# Side-chain variants of a minibinder against a TldD/PmbA family protein

This site on a TldD/PmbA family protein posed a problem of mixed chemistry. Its strands and loops placed nonpolar side chains among charged ones, so a helical binder had to cover oily surface without stranding polar groups away from water. All structures and binding effects here were computed, not measured.

Target sequence: MTIQDIQQALSDAGVEIYRTADRELQIAERVRLHIMDSGVRVALNGGLVVQFTARTQRSDAPSALAEDLFRRVREEVGEQAGRRGYQESHAEIVEVKDPVDDARVLDVWHEVTYRKPLAAVSDAVAEVRWALDLEKYVLP

Starting binder sequence: SREERQAQSAARYEALSVLHNLHQPFQGGPSVEDLREAVEEYAKPENLQAVIDFVRDILPPEEAEELVATLERFVAKLLAMYAAARQ

In silico complex, binder last:
Amino acid sequence: MTIQDIQQALSDAGVEIYRTADRELQIAERVRLHIMDSGVRVALNGGLVVQFTARTQRSDAPSALAEDLFRRVREEVGEQAGRRGYQESHAEIVEVKDPVDDARVLDVWHEVTYRKPLAAVSDAVAEVRWALDLEKYVLP
Amino acid sequence: SREERQAQSAARYEALSVLHNLHQPFQGGPSVEDLREAVEEYAKPENLQAVIDFVRDILPPEEAEELVATLERFVAKLLAMYAAARQ
Repeated sequence: MTIQDIQQALSDAGVEIYRTADRELQIAERVRLHIMDSGVRVALNGGLVVQFTARTQRSDAPSALAEDLFRRVREEVGEQAGRRGYQESHAEIVEVKDPVDDARVLDVWHEVTYRKPLAAVSDAVAEVRWALDLEKYVLP
Repeated sequence: SREERQAQSAARYEALSVLHNLHQPFQGGPSVEDLREAVEEYAKPENLQAVIDFVRDILPPEEAEELVATLERFVAKLLAMYAAARQ
């Protein structure tokens, strides 16, 4: 089983690929006519894994709401993901910095990632579609 | 609407993730090969234009143009670093 085998199965099922890396496929999603990184991944790292990331962005909400919104996203997504067999792998805070001024923070993301090991490539299409349909960022 | 807010969040994320993903490799003094790969990925007119088009279609004009200007400053810095590293 290779990453190319997995890519072929996803493509055959109409799942768009955003970017292919050495042991990881980054799944695309469409917003209107535009393609973006969905945050859904299929990887071969010690076995076949589907993962996805839920997030909140400071730029999407007043800063006083951001931590409360992330807690809600983590709780609501975590419950749904848990019922489907995902486990939380990590959570992090990401500061997006100005490319010419490291002291200037352009945005802050709170992210949480969920992972589910899969027994077979045939399971990946269903899990990718499920993760794409999940509301991974709840907005006020 | 909720759909509009979700689209705006997506456009912000897509644009800012370009900046974030490229900034990380440069913190240790990138090699000429790292710079070449970044130029091929992000300075190609069609790749950058796709992000610009997304941002301009979705976000309020003032916010969109601020992000576009930031992206263009980043690409200009990347190209200058690549040119210097080749010398």

Each mutant was made from the best design so far and compared with it. Mutations, all in the binder, were carried forward only where stated.

## Alanine in place of Arg73

Alanine in place of Arg73 left computed binding about level. The arginine had paired with target Asp98 but also lain near target Arg104, whereas alanine only grazed target Val100. Losing an attraction and a repulsion together may have balanced out.

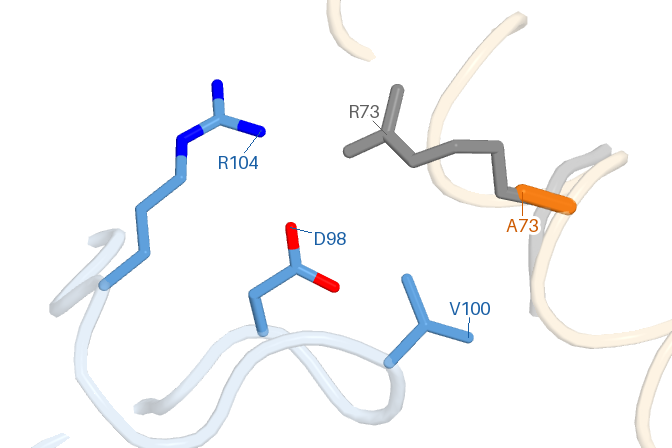
Alanine (orange) in place of Arg73 (gray), with target Asp98, Val100 and Arg104 in blue. Each close-up shows one of several predicted models, with close polar atoms joined by dashes; the discussion ignores those that don't recur across predictions.

## Leucine in place of Tyr13

With leucine in place of Tyr13, the modelled interaction hardly changed. Leucine rested against target Met36, Arg55 and Trp109 as the ring had, and also reached Gln57, suggesting that aromaticity was dispensable.

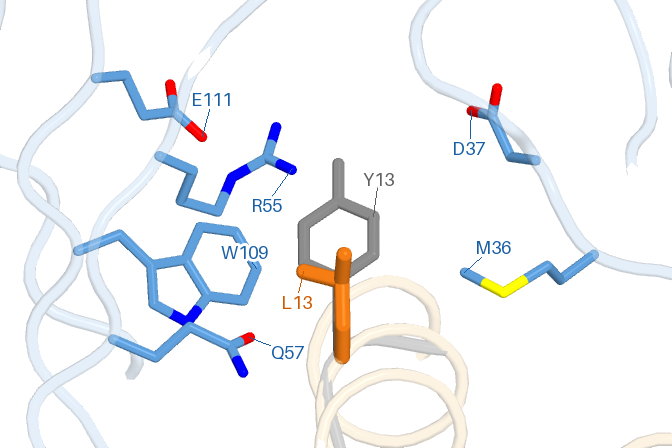
Leucine in place of Tyr13, with target Met36, Arg55, Gln57 and Trp109.

## Glutamate in place of Arg5 and Ala7, valine in place of Arg12

This triple mutant was predicted to bind far more weakly. Arg5 had hydrogen-bonded to the backbone of target Pro140, Ala7 had brushed target Val31, and Arg12 had formed a salt bridge with target Asp60. The binder shifted position, and none of the replacements held a contact. A more negative first helix may have suited the nearby target acids poorly, though no single mutation could be blamed.

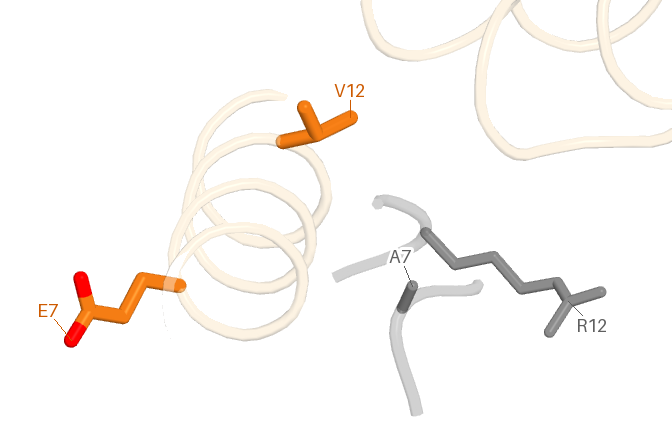
Valine in place of Arg12 and glutamate in place of Ala7, with the old binder overlaid on the new pose.

## Threonine in place of Phe54

The predicted effect of threonine in place of Phe54 was neutral. The smaller residue gave up target Val31 but stayed against target His34 and Met36, and its new hydrogen bond to His34 perhaps compensated.

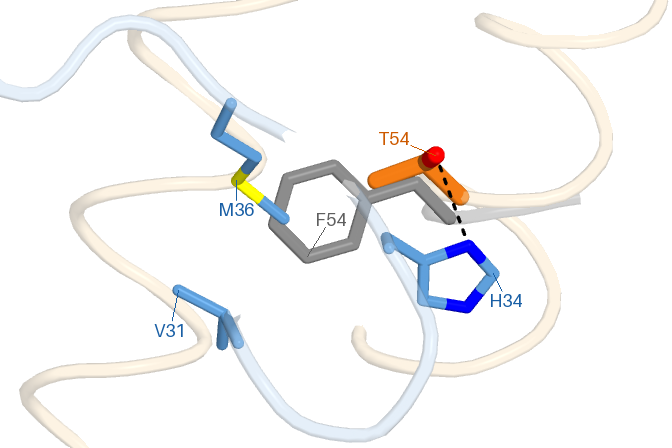
Threonine in place of Phe54, with target Val31, His34 and Met36.

## Phenylalanine in place of His20

Computed binding went down sharply with phenylalanine in place of His20. Histidine had nestled against target strand residues Val94, Val96 and Trp109; phenylalanine found no lasting partner, and the binder sat differently. Those nonpolar neighbours did not explain the result, though a larger ring without polar atoms may have fitted badly.

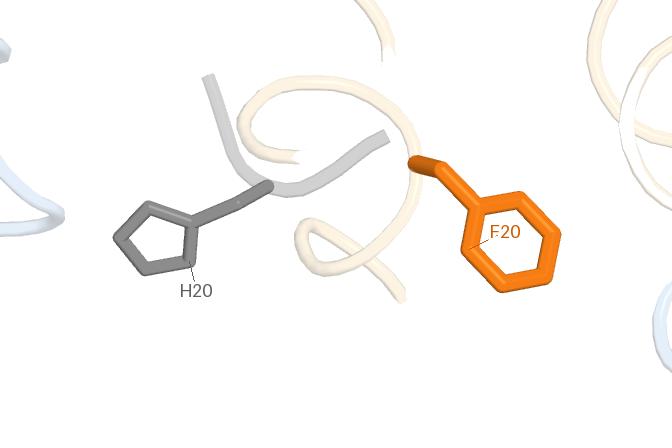
Phenylalanine in place of His20, with the old binder overlaid on the new pose.

## Glycine in place of Tyr13, glutamine in place of Glu14, alanine in place of Lys44

Together these mutations left the modelled interaction much as it was. Glycine surrendered most of the tyrosine's packing, and Gln14 lost the hydrogen bond to target Tyr18 while remaining against target Met36. Loop position 44 stayed outside the interface. New packing by binder Arg2, Arg5 and Gln6 around target Glu135 and Leu139 may have offset the losses.

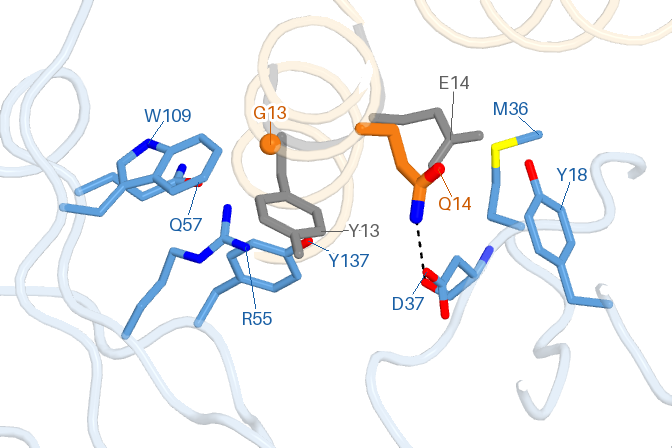
Glycine in place of Tyr13 and glutamine in place of Glu14, with target Tyr18, Met36, Arg55 and Trp109.

## Glutamine in place of His23

With glutamine in place of His23, the mutant was predicted to bind about as tightly. It traded a hydrogen bond with target Asp102 for one to the backbone of target Lys97 and leaned on Pro99, apparently an even exchange.

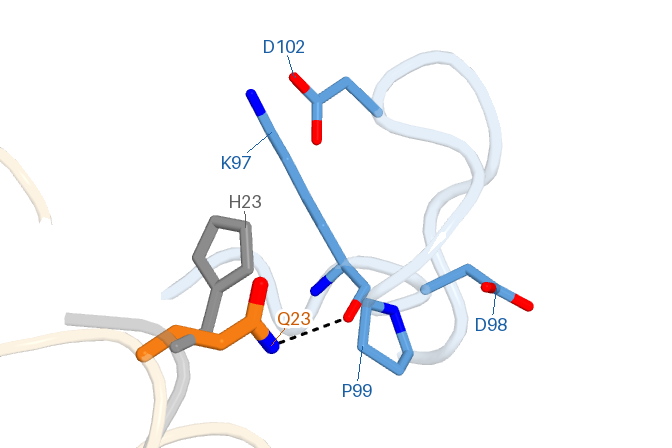
Glutamine in place of His23, with target Lys97, Pro99 and Asp102.

## Tyrosine in place of Phe54

Tyrosine in place of Phe54 made the modelled interaction stronger and was carried forward. Both rings covered target Val31, His34 and Met36, so local contacts did not explain the gain. Elsewhere, the binder's first helix gained packing against target Glu135 and Leu139 but lost hydrogen bonds to target Pro140 and Gln57.

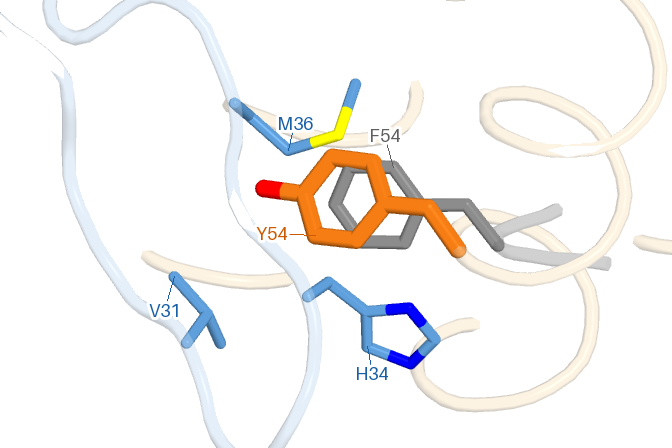
Tyrosine in place of Phe54, with target Val31, His34 and Met36.

## Glycine in place of Phe74

Computed binding went up with glycine in place of Phe74, and this mutant became the best design so far. The ring, on the fourth helix, had pressed on target Pro99, which glycine scarcely reached. However, binder Leu19, Leu22 and His23 gained packing against target Leu106, Pro99 and Lys97, respectively. Removing bulk may have let this target loop settle against the first helix.

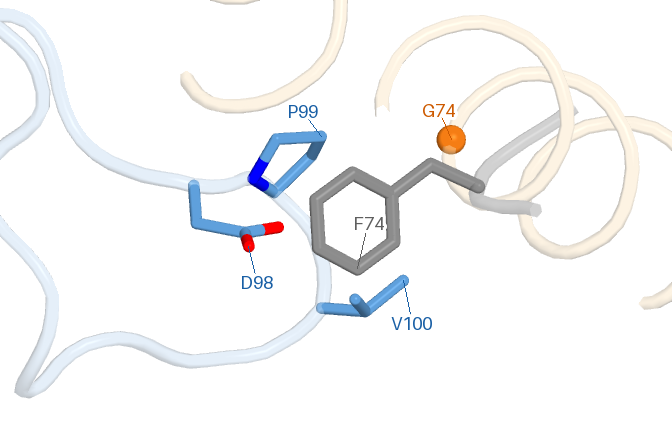
Glycine in place of Phe74, with target Asp98, Pro99 and Val100.

## Tryptophan in place of Glu14 and Asp57, valine in place of Ser17

The predicted effect of this combination was negative. Trp14 lay against target Val31 and Met36 but lost the hydrogen bond to Tyr18, while Val17 met target Trp109. Asp57 had made a salt bridge to target Arg32 and a hydrogen bond to target His34; Trp57 merely rested on Arg32. Trading matched polar partners for bulk was a plausible cause, although the mutations were not separated.

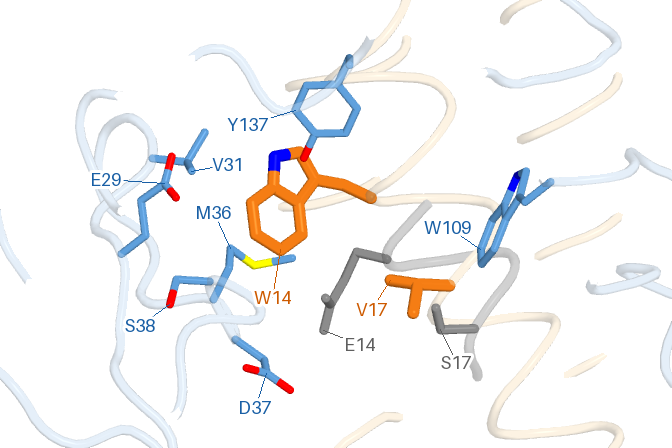
Tryptophan in place of Glu14 and valine in place of Ser17, with target Val31, Met36 and Trp109.

## Histidine in place of Glu14, leucine in place of Pro25, phenylalanine in place of Tyr54

This mutant was predicted to bind more tightly, and all three mutations were kept. His14 stayed against target Met36 without the hydrogen bond to Tyr18, the restored Phe54 covered the same patch as tyrosine, and binder Ala10 regained target Met36. Neither residue at position 25 engaged the target. Because proline disrupts helical hydrogen bonding, leucine may have steadied the first helix, but its share could not be isolated.

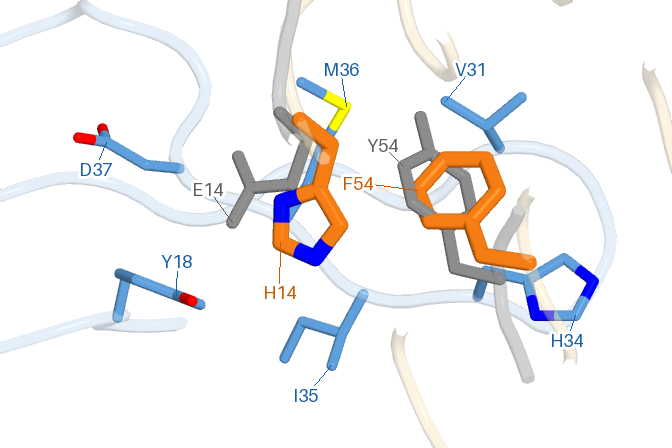
Phenylalanine in place of Tyr54 and histidine in place of Glu14, with target Tyr18, Val31, His34 and Met36.

## Phenylalanine in place of Ser17

Phenylalanine in place of Ser17 made little difference to computed binding. The ring lay on target Trp109, which serine had only skimmed, but binder Tyr13 lost a hydrogen bond to target Arg55, possibly cancelling the benefit.

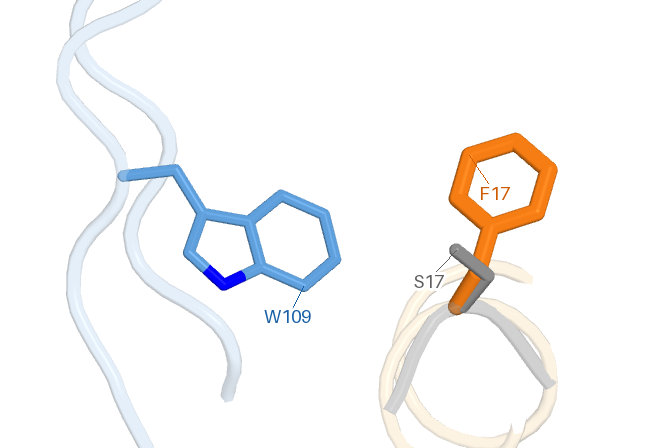
Phenylalanine in place of Ser17, with target Trp109.

## Phenylalanine in place of Arg2

The modelled interaction held steady with phenylalanine in place of Arg2. The salt bridge to target Glu135 disappeared, but the ring still touched that residue and added target Leu139, so nonpolar contact seemed to substitute for charge pairing.

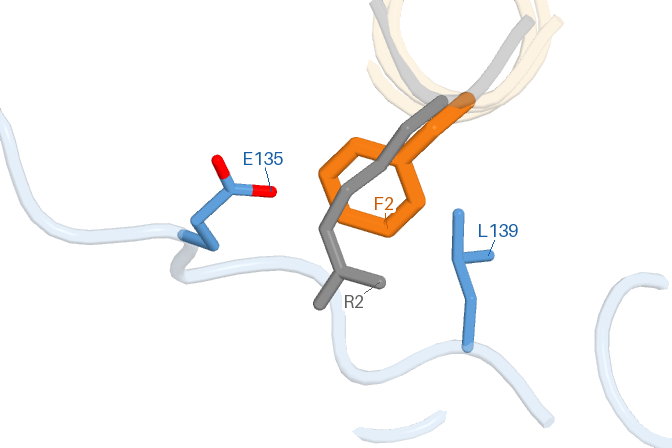
Phenylalanine in place of Arg2, with target Glu135 and Leu139.

## Histidine in place of Arg12

Histidine in place of Arg12 had no clear predicted effect. Hydrogen bonds to target Ser59 and Asp107 replaced the salt bridge to target Asp60, suggesting that this polar patch offered alternative partners.

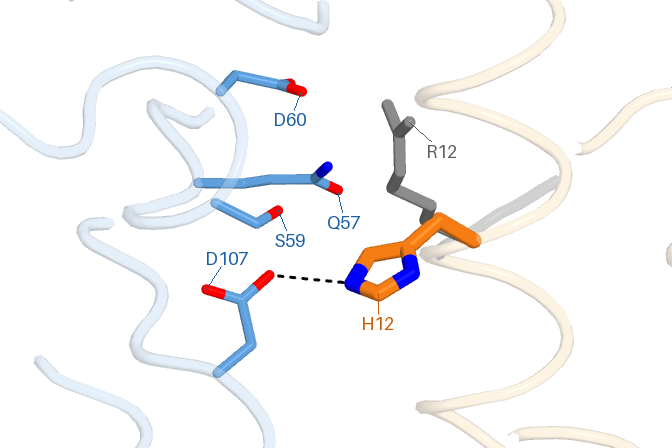
Histidine in place of Arg12, with target Ser59, Asp60 and Asp107.

## Tyrosine in place of His23

Computed binding stayed similar with tyrosine in place of His23. Both rings lay along target Lys97 and Pro99, while the hydrogen bond to target Asp102 gave way to packing. That bond again appeared optional.

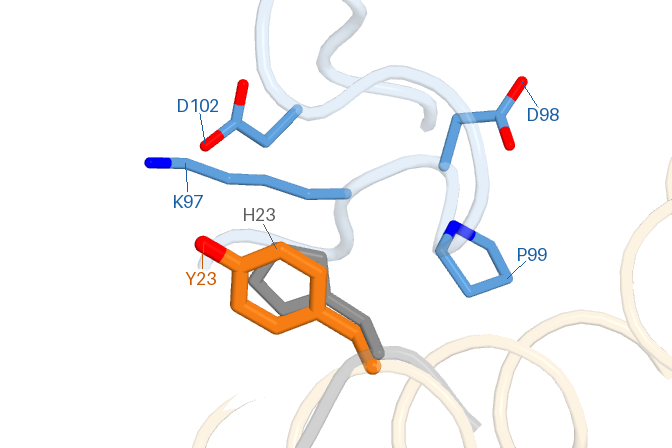
Tyrosine in place of His23, with target Lys97, Pro99 and Asp102.

## Methionine in place of Gln27

Methionine in place of Gln27 left the modelled interaction essentially unchanged. Either side chain only brushed target Asp102, probably too lightly for polarity to matter.

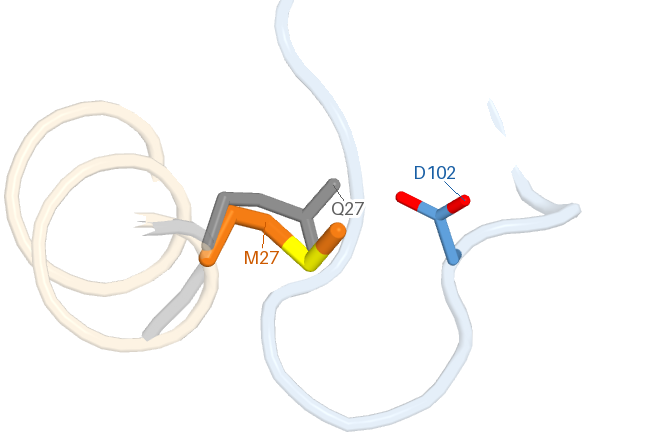
Methionine in place of Gln27, with target Asp102.

## Arginine in place of Gln27, aspartate in place of Glu66, methionine in place of Lys77

The combined predicted effect was neutral. Arg27 remained at the fringe of target Asp102, and the shorter Asp66 preserved the salt bridge to target Arg104. Met77 lost lysine's hydrogen bond to the backbone of target Pro99 but still lay against Val100.

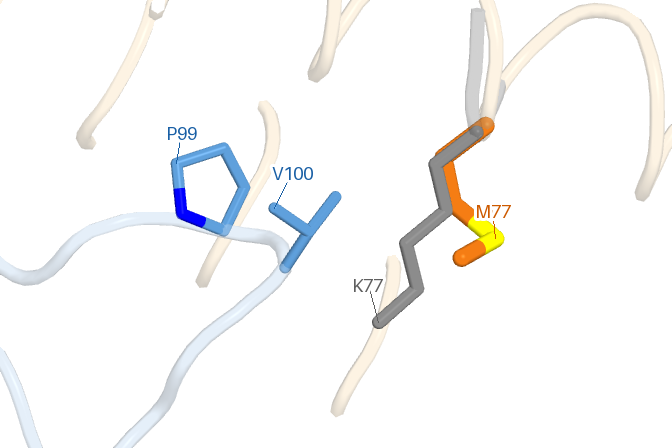
Methionine in place of Lys77, with target Pro99 and Val100.

## Arginine in place of His20

With arginine in place of His20, the mutant was predicted to bind about equally well. Arginine kept target Val94, lost Val96 and reached target Glu92 for a salt bridge. Its flexible stem and charged tip may have suited this boundary between oily and polar surface.

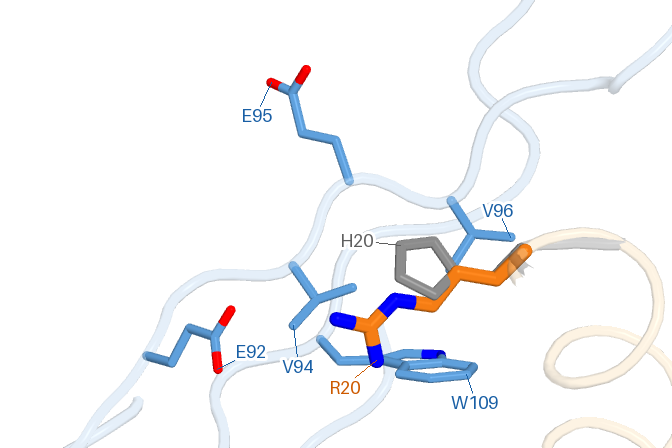
Arginine in place of His20, with target Glu92, Val94 and Val96.

## The best design and what the target wanted

The best design overall carried histidine in place of Glu14, leucine in place of Pro25 and glycine in place of Phe74. It was predicted to bind far more tightly than the start, with a confidently modelled interface.

Final binder sequence: SREERQAQSAARYHALSVLHNLHQLFQGGPSVEDLREAVEEYAKPENLQAVIDFVRDILPPEEAEELVATLERGVAKLLAMYAAARQ

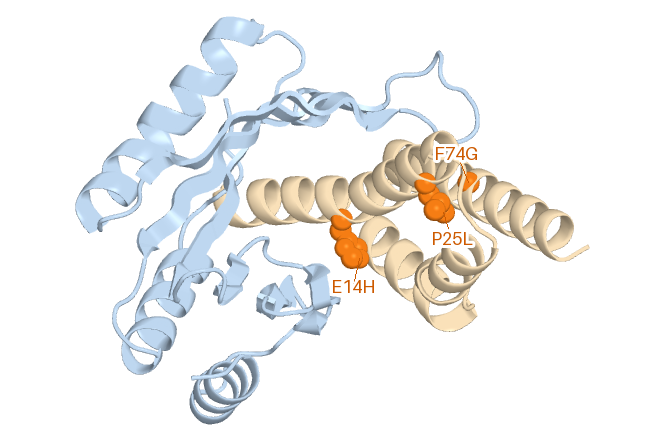
The final complex, with the target pale blue, the binder pale orange and side chains differing from the start as orange spheres.

The predictions favored an interface carried largely by the first helix. Binder Ala10 and His14, together with Phe54, covered target Met36, while nonpolar Leu16, Leu19 and Leu22 lined the surface formed by target Val96, Pro99, Leu106 and Trp109. Glycine at binder position 74 was preferred to a ring beside target Pro99. Acids at binder positions 57 and 66 matched target Arg32 and Arg104, and either histidine or arginine served at binder positions 12 and 20.

Binder positions 2, 13, 23, 27 and 54 tolerated varied chemistry. The predictions disfavored phenylalanine at position 20, glutamates at 5 and 7 combined with valine at 12, and tryptophans at 14 and 57 combined with valine at 17. On the whole, they favored leaving room for the target's loop and keeping polar partners around the nonpolar contacts.